Substitutions in a nanobody against a Rhizoctonia solani DRBM protein

The target is a DRBM domain-containing protein from the fungus Rhizoctonia solani. The site spans several strands and a helix, mixing aromatic and methionine side chains with polar and charged ones.

Target sequence: MAFSANPNDFVMRLNNMLQAQGRLADLSWRETNTAVIGPAHGPEWTIAALINGQEYGWGTHRTKQGARHEAARMTLRNLEMIDMVDE

Starting nanobody: QVQLQESGGGLVQPGGSLRLSCAASGSISSANAVGWYRQAPGKQREPVAISFRDGGTEYAEPVKGRFTISRDNAQNKVYLQMNSLKPEDTAVYYCWLLRRRSFSSSWGQGTQVTVSS

A model of the two together, with the target as the first chain:
Amino acid sequence: MAFSANPNDFVMRLNNMLQAQGRLADLSWRETNTAVIGPAHGPEWTIAALINGQEYGWGTHRTKQGARHEAARMTLRNLEMIDMVDE
Amino acid sequence: QVQLQESGGGLVQPGGSLRLSCAASGSISSANAVGWYRQAPGKQREPVAISFRDGGTEYAEPVKGRFTISRDNAQNKVYLQMNSLKPEDTAVYYCWLLRRRSFSSSWGQGTQVTVSS
Repeated sequence: MAFSANPNDFVMRLNNMLQAQGRLADLSWRETNTAVIGPAHGPEWTIAALINGQEYGWGTHRTKQGARHEAARMTLRNLEMIDMVDE
Repeated sequence: QVQLQESGGGLVQPGGSLRLSCAASGSISSANAVGWYRQAPGKQREPVAISFRDGGTEYAEPVKGRFTISRDNAQNKVYLQMNSLKPEDTAVYYCWLLRRRSFSSSWGQGTQVTVSS
């Protein structure tokens, strides 16, 4: 089976899921530079995905794009777990 | 509301180890996730580790390979094993719990970890 567009584009997948649910406008991102200060270290980004102000996932990476990618992955994981029923 | 209380912080030398514990007043097995955050003086609170309800874990890049989150669902405890500690790890560490259906969070009071020679 051929892949659709990029299946590992977690930001696109998150946007698409929320848009289909009518919730895309509730999504926001918090970006923080958490770089360790020192000559051996480059910048480190922390990005969190928030839905209605509630943090659903976060990512850390040396680039903003990488941190957003990871935050989206974690957010999708948390959203998928809402539907799991404990009985 | 679930209440969270951290313990196990203290002063430790660089390269040392420390284990943090978090006691929850309610069930952690039904929470969507539990985790640890930290806040160093003058900095924003940042994530450290998360343990998902399905058993998976994720770590922030600065702590990968050095810290391990674990939990005891029967005792409603969450742990953070911190090895190879560095001065950069100095912070107040907070236990955190994400409720499944409401997505509301609970936060502990924090425990101080100081890594200094």

None of these binders was made or tested; structures and outcomes alike are computed. Numbering runs sequentially along each chain, without an antibody scheme.

At the start, the binder's Pro47, Ile50 and Phe52 cover a patch around target Trp58 and Met74. Binder Asn32 and Asp54 make polar contacts with the helix, while Tyr37, Gln44 and Ser105 hydrogen-bond to the strands.

If Asn32 to Leu and Tyr59 to Ile are built into this binder, the target is predicted to find it a looser partner. Asn32, in CDR1, hydrogen-bonds to the backbone and side chain of target Asn78, whereas Tyr59, in CDR2, only grazes target Trp58. Leucine's side chain cannot hydrogen-bond, a plausible cost, though the variant cannot be placed reliably. The start remains the working design.

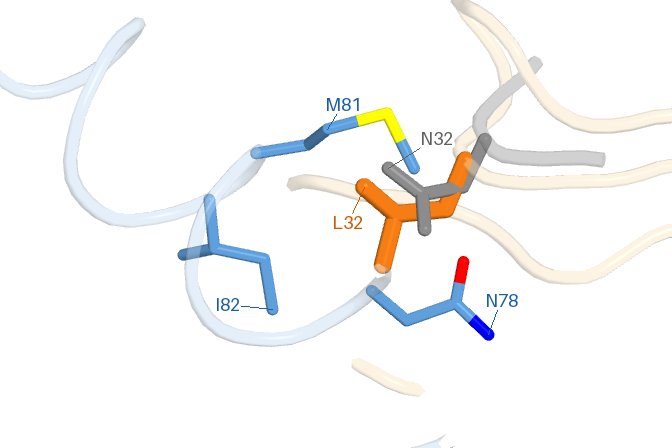
Asn32 to Leu beside target Asn78, Met81 and Ile82, with the old side chain gray, the new one orange and target residues blue. These views use one predicted model apiece and draw its polar contacts as dashes; the discussion ignores those that don't recur across predictions.

Relative to the working design, Gly56 to Ser, Arg99 to Glu and Ser102 to Val leave predicted binding about the same. Ser56, in CDR2, adds a hydrogen bond to target Arg77, while neither CDR3 position holds a contact before or after. Binder Ser105 gains a backbone bond to target Gln54, but contacts with target Met84 disappear, perhaps offsetting the gains. The variant is set aside.

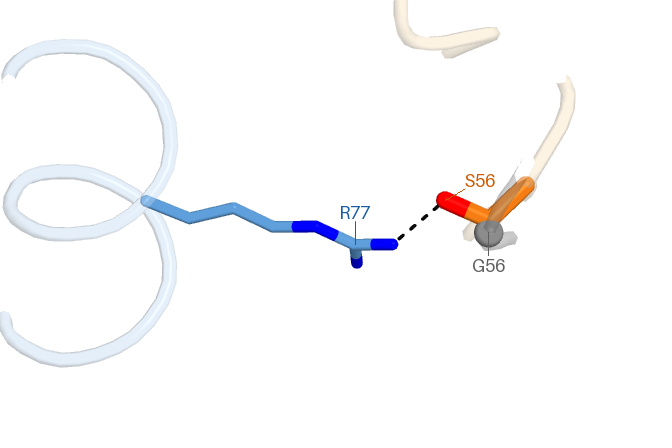
Gly56 to Ser beside target Arg77.

In silico, the variant with Gly56 to Ser, Thr57 to Ala and Ser105 to Thr improves on the working design's affinity. Serine again offers target Arg77 a hydroxyl that glycine lacks. Position 57 stays out of contact, and Thr105, in CDR3, keeps the hydrogen bond to target Gln54. Binder Asn32 also trades the side chain of target Asn78 for Glu80. The credit cannot be divided, and all three substitutions go forward.

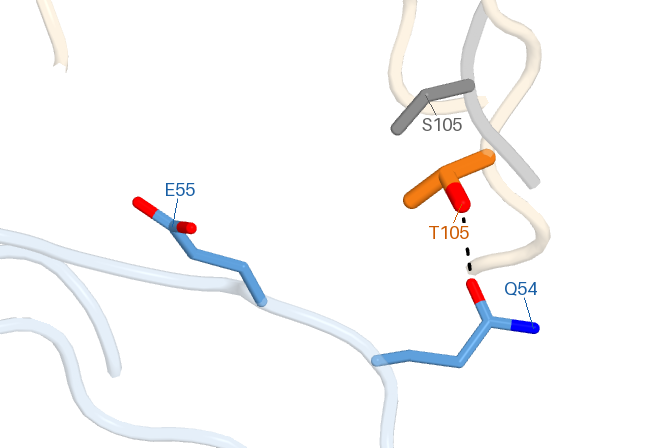
Ser105 to Thr beside target Gln54 and Glu55.

For Asn32 to Ser, Arg53 to Ser and Thr105 to Ser, predicted binding deteriorates sharply. In the working design, Asn32 bonds to target Asn78 and Glu80, Arg53 in CDR2 forms a salt bridge with that glutamate, and Thr105 bonds to target Gln54. Serines may be too short to reach the helix, but there is no dependable model to check.

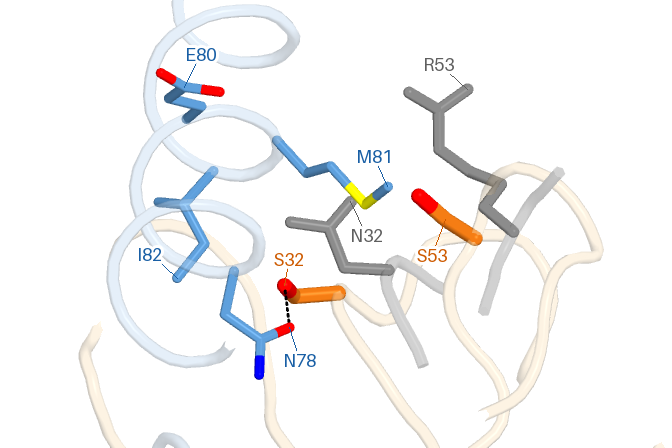
Asn32 to Ser and Arg53 to Ser near target Asn78, Glu80, Met81 and Ile82.

The binder bearing Phe52 to Gly and Glu58 to Gln, both in CDR2, is predicted to fall far short of the working design. Phe52 lies against target Met74 and Arg77, and Glu58 pairs with target Arg73 and Arg77. The variant's placement is uncertain, but removing both ring and charge probably strips away much of the hold on the helix.

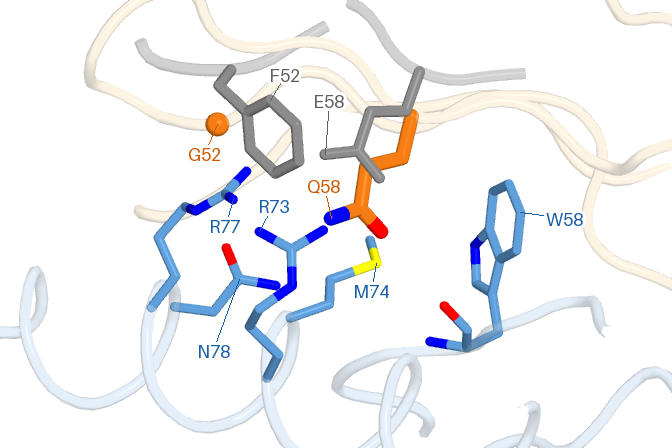
Glu58 to Gln and Phe52 to Gly near target Trp58, Arg73, Met74 and Arg77.

Take next Asn32 to Asp with Ala33 to Ser. The pair hurts modelled binding. Ser33 gains a hydrogen bond to target Asn78, but Asp32 gives up asparagine's contacts, possibly because its carboxylate cannot donate a hydrogen bond and is repelled by target Glu80. Binder Glu61 also loses its backbone bond to target Thr60.

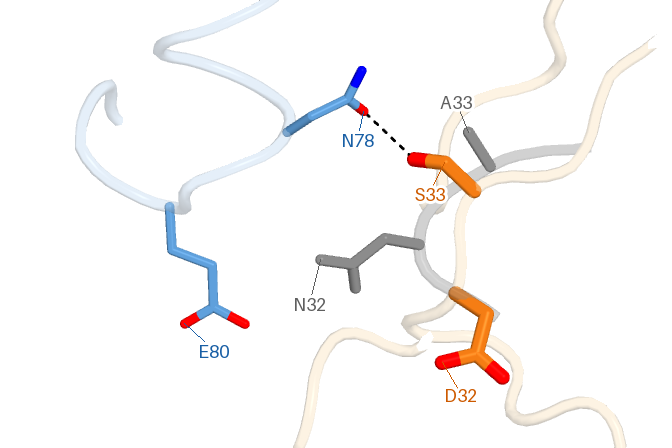
Asn32 to Asp and Ala33 to Ser beside target Asn78 and Glu80.

If Asn32 to Ser accompanies Ala33 to Ser instead, the expected result is again a looser complex than the working design forms. Ser33 bonds to target Asn78, while Ser32 holds nothing consistently. Since serine is neutral, repulsion cannot explain both variants; losing the asparagine's bonds is a likelier common cause.

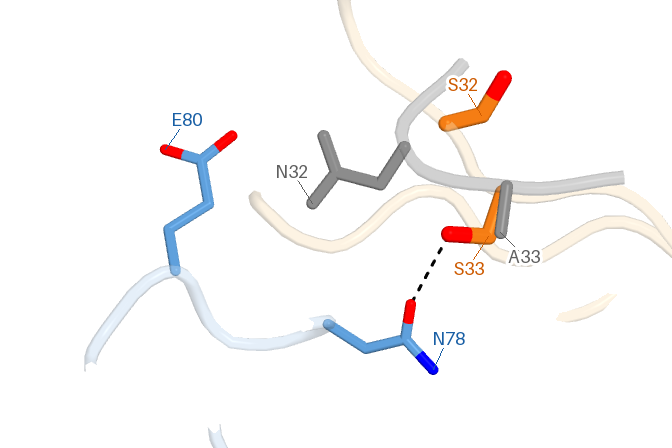
Asn32 to Ser and Ala33 to Ser beside target Asn78 and Glu80.

Relative to the working design, Phe52 to Tyr, Leu98 to Met and Phe103 to Ile make the predicted interaction much weaker. In CDR3, Leu98 rests on target Tyr56 and Asn78, and Phe103 on target Tyr56 and Leu79, while Phe52 covers the helix. These modest substitutions together leave no convincing arrangement, suggesting that shape matters as well as hydrophobicity.

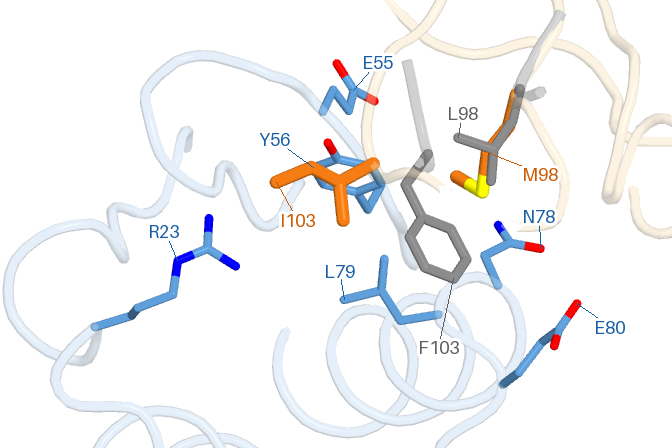
Phe103 to Ile and Leu98 to Met, laid onto the earlier design's pose, near target Tyr56, Asn78 and Leu79.

Computed affinity for the variant with Arg101 to Ser and Thr105 to Asn rises above that of the working design. Where threonine bonds only to target Gln54, Asn105 lies against Gln54 and Glu55, bonding through its own backbone to the first and reaching the backbone of the second. Binder Trp107 also settles against target Glu55, although Arg53 loses its salt bridge. Position 101 has no lasting contact either way, so the asparagine's fit along the strand is the likelier cause. Both substitutions join the working design.

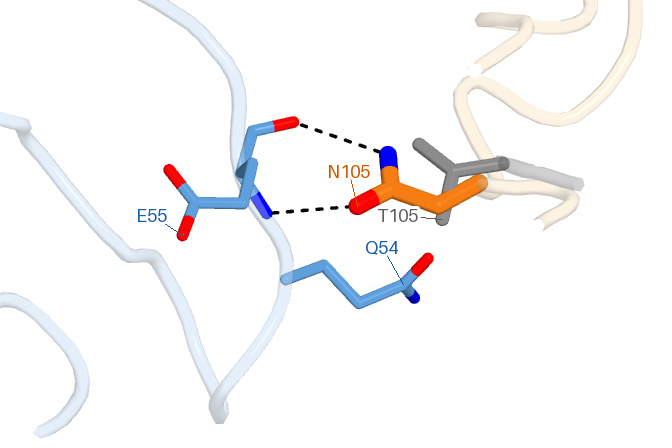
Thr105 to Asn beside target Gln54 and Glu55.

With Ile28 to Val, Ala33 to Ser and Asn105 to Thr, predicted binding deteriorates greatly. Position 28 remains off the interface, and Ser33 bonds to target Asn78. Thr105 keeps a backbone bond to target Gln54 but loses asparagine's other contacts, and binder Trp107 leaves target Glu55. This supports asparagine at 105 without isolating it.

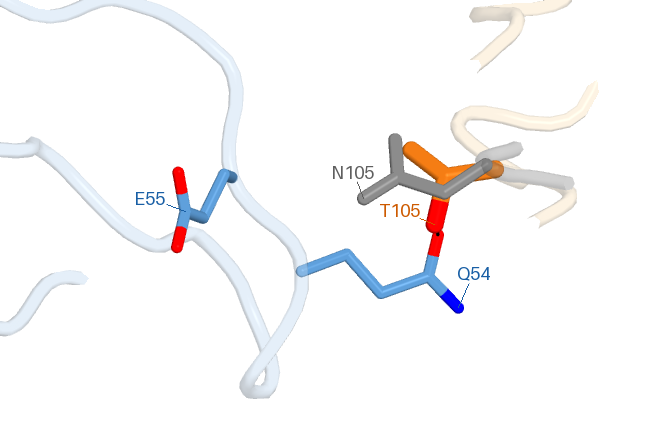
Asn105 to Thr beside target Gln54 and Glu55.

The binder bearing Phe52 to Gln and Arg100 to Met badly underperforms the working design in the predictions. A flexible amide replaces the ring on target Met74 and Arg77, and methionine cannot keep the salt bridge from Arg100, in CDR3, to target Glu80. Either loss could matter, and the complex is too uncertain to separate them.

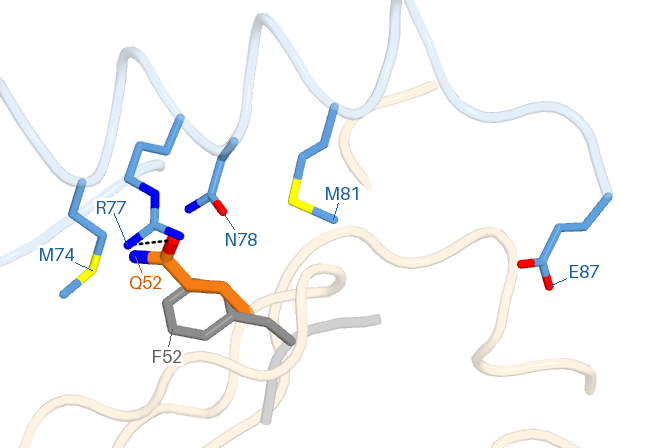
Phe52 to Gln near target Met74, Arg77, Asn78 and Met81.

Consider Phe52 to Val, Phe103 to Trp and Ser104 to Thr. Together they severely hurt predicted binding. Valine offers less surface to target Met74, while tryptophan may crowd the spot where Phe103 meets target Leu79 and Glu80. Ser104 only brushes target Gln54. With no trustworthy geometry for the variant, these are inferences from the old contacts.

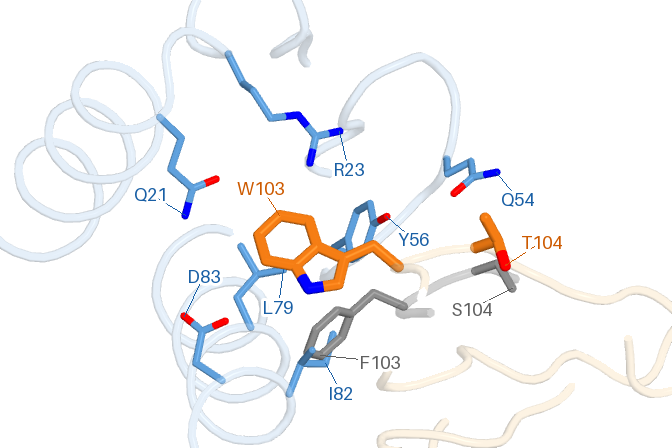
Phe103 to Trp and Ser104 to Thr near target Gln54, Tyr56, Leu79 and Ile82.

If Asn32 to Asp and Phe52 to Leu are introduced, the target is expected to hold the binder far more loosely. No clear binding mode emerges. Aspartate presumably forfeits the bonds to target Asn78 and Glu80, and leucine may not match a flat ring against target Met74 and Arg77.

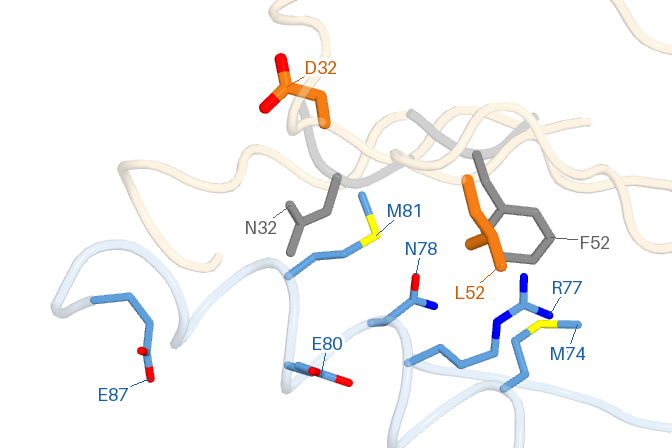
Phe52 to Leu and Asn32 to Asp near target Met74, Arg77, Asn78 and Glu80.

Relative to the working design, Asn32 to Arg, Tyr59 to Asp and Arg100 to Gln make the modelled interaction neither clearly stronger nor weaker. Arg32, also a hydrogen-bond donor, keeps the bond to the backbone of target Asn78, and position 59 still just skims target Trp58. Positions 32 and 100 both release target Glu80, while binder Gln44 regains a bond to target Thr32. The Asn78 backbone thus seems more important than Glu80. The working design stays as it is.

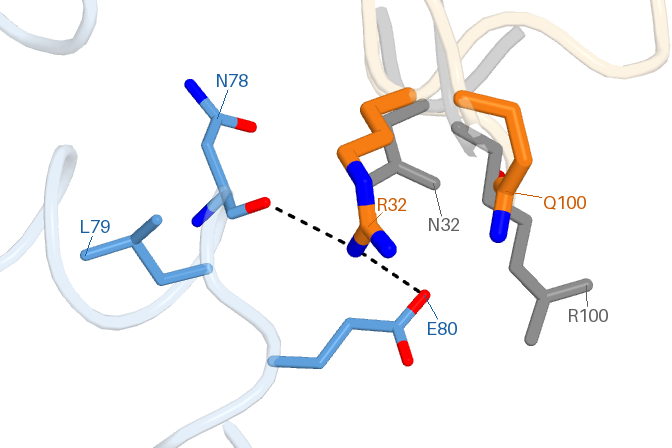
Asn32 to Arg and Arg100 to Gln beside target Asn78, Leu79 and Glu80.

In silico, affinity of the variant with Asn32 to Tyr and Asn105 to Thr declines steeply. Its position on the target is unresolved. A rigid ring may fit poorly beside target Asn78, and threonine probably surrenders the contacts with target Glu55 again.

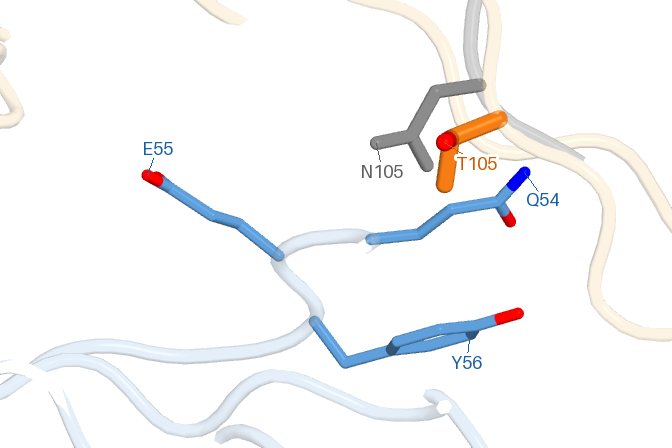
Asn105 to Thr beside target Gln54, Glu55 and Tyr56.

For Ala33 to Leu, Arg53 to Asn and Leu98 to Phe, predicted binding falls far below the working design's. Arg53 has no persistent contact by now, Ala33 sits just within reach of target Asn78, and Leu98 fits against target Tyr56 and Asn78. Larger residues at 33 and 98 may overfill that space, though no reliable structure confirms it.

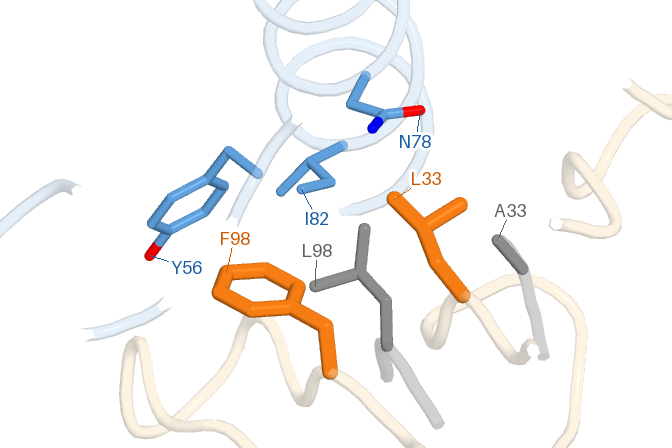
Leu98 to Phe and Ala33 to Leu near target Tyr56, Asn78 and Ile82.

The best design overall differs from the start by Gly56 to Ser, Thr57 to Ala, Arg101 to Ser and Ser105 to Asn. It is predicted to bind far better than the start, with moderate confidence in the modelled interface.

Final sequence: QVQLQESGGGLVQPGGSLRLSCAASGSISSANAVGWYRQAPGKQREPVAISFRDGSAEYAEPVKGRFTISRDNAQNKVYLQMNSLKPEDTAVYYCWLLRRSSFSNSWGQGTQVTVSS

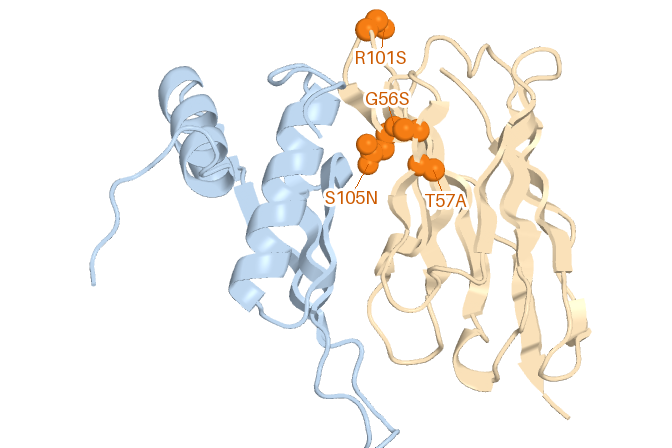
The whole final complex, with the target pale blue, the binder pale orange and side chains that differ from the start as orange spheres.

Along the target's strands, the predictions favor asparagine at binder position 105, against target Gln54 and Glu55. Binder Tyr37, Trp96 and Trp107 also meet that glutamate, and Pro47 and Ile50 cover target Trp58, though none of these is varied. On the helix, they favor a donor at 32 that reaches the backbone of target Asn78, as asparagine and arginine do, with binder Asp54, Ser56 and Glu58 offering carboxylates and a hydroxyl to target Arg77 and Arg73.

For hydrophobic fit, the predictions favor keeping binder Phe52 on target Met74 and Arg77, and binder Leu98 and Phe103 around target Tyr56 and Leu79. They argue against replacing Phe52, even with tyrosine, against enlarging Ala33, and against leucine, serine, aspartate or tyrosine at 32, although each of these is seen only alongside other substitutions. Positions 59 and 99 to 102 appear more forgiving.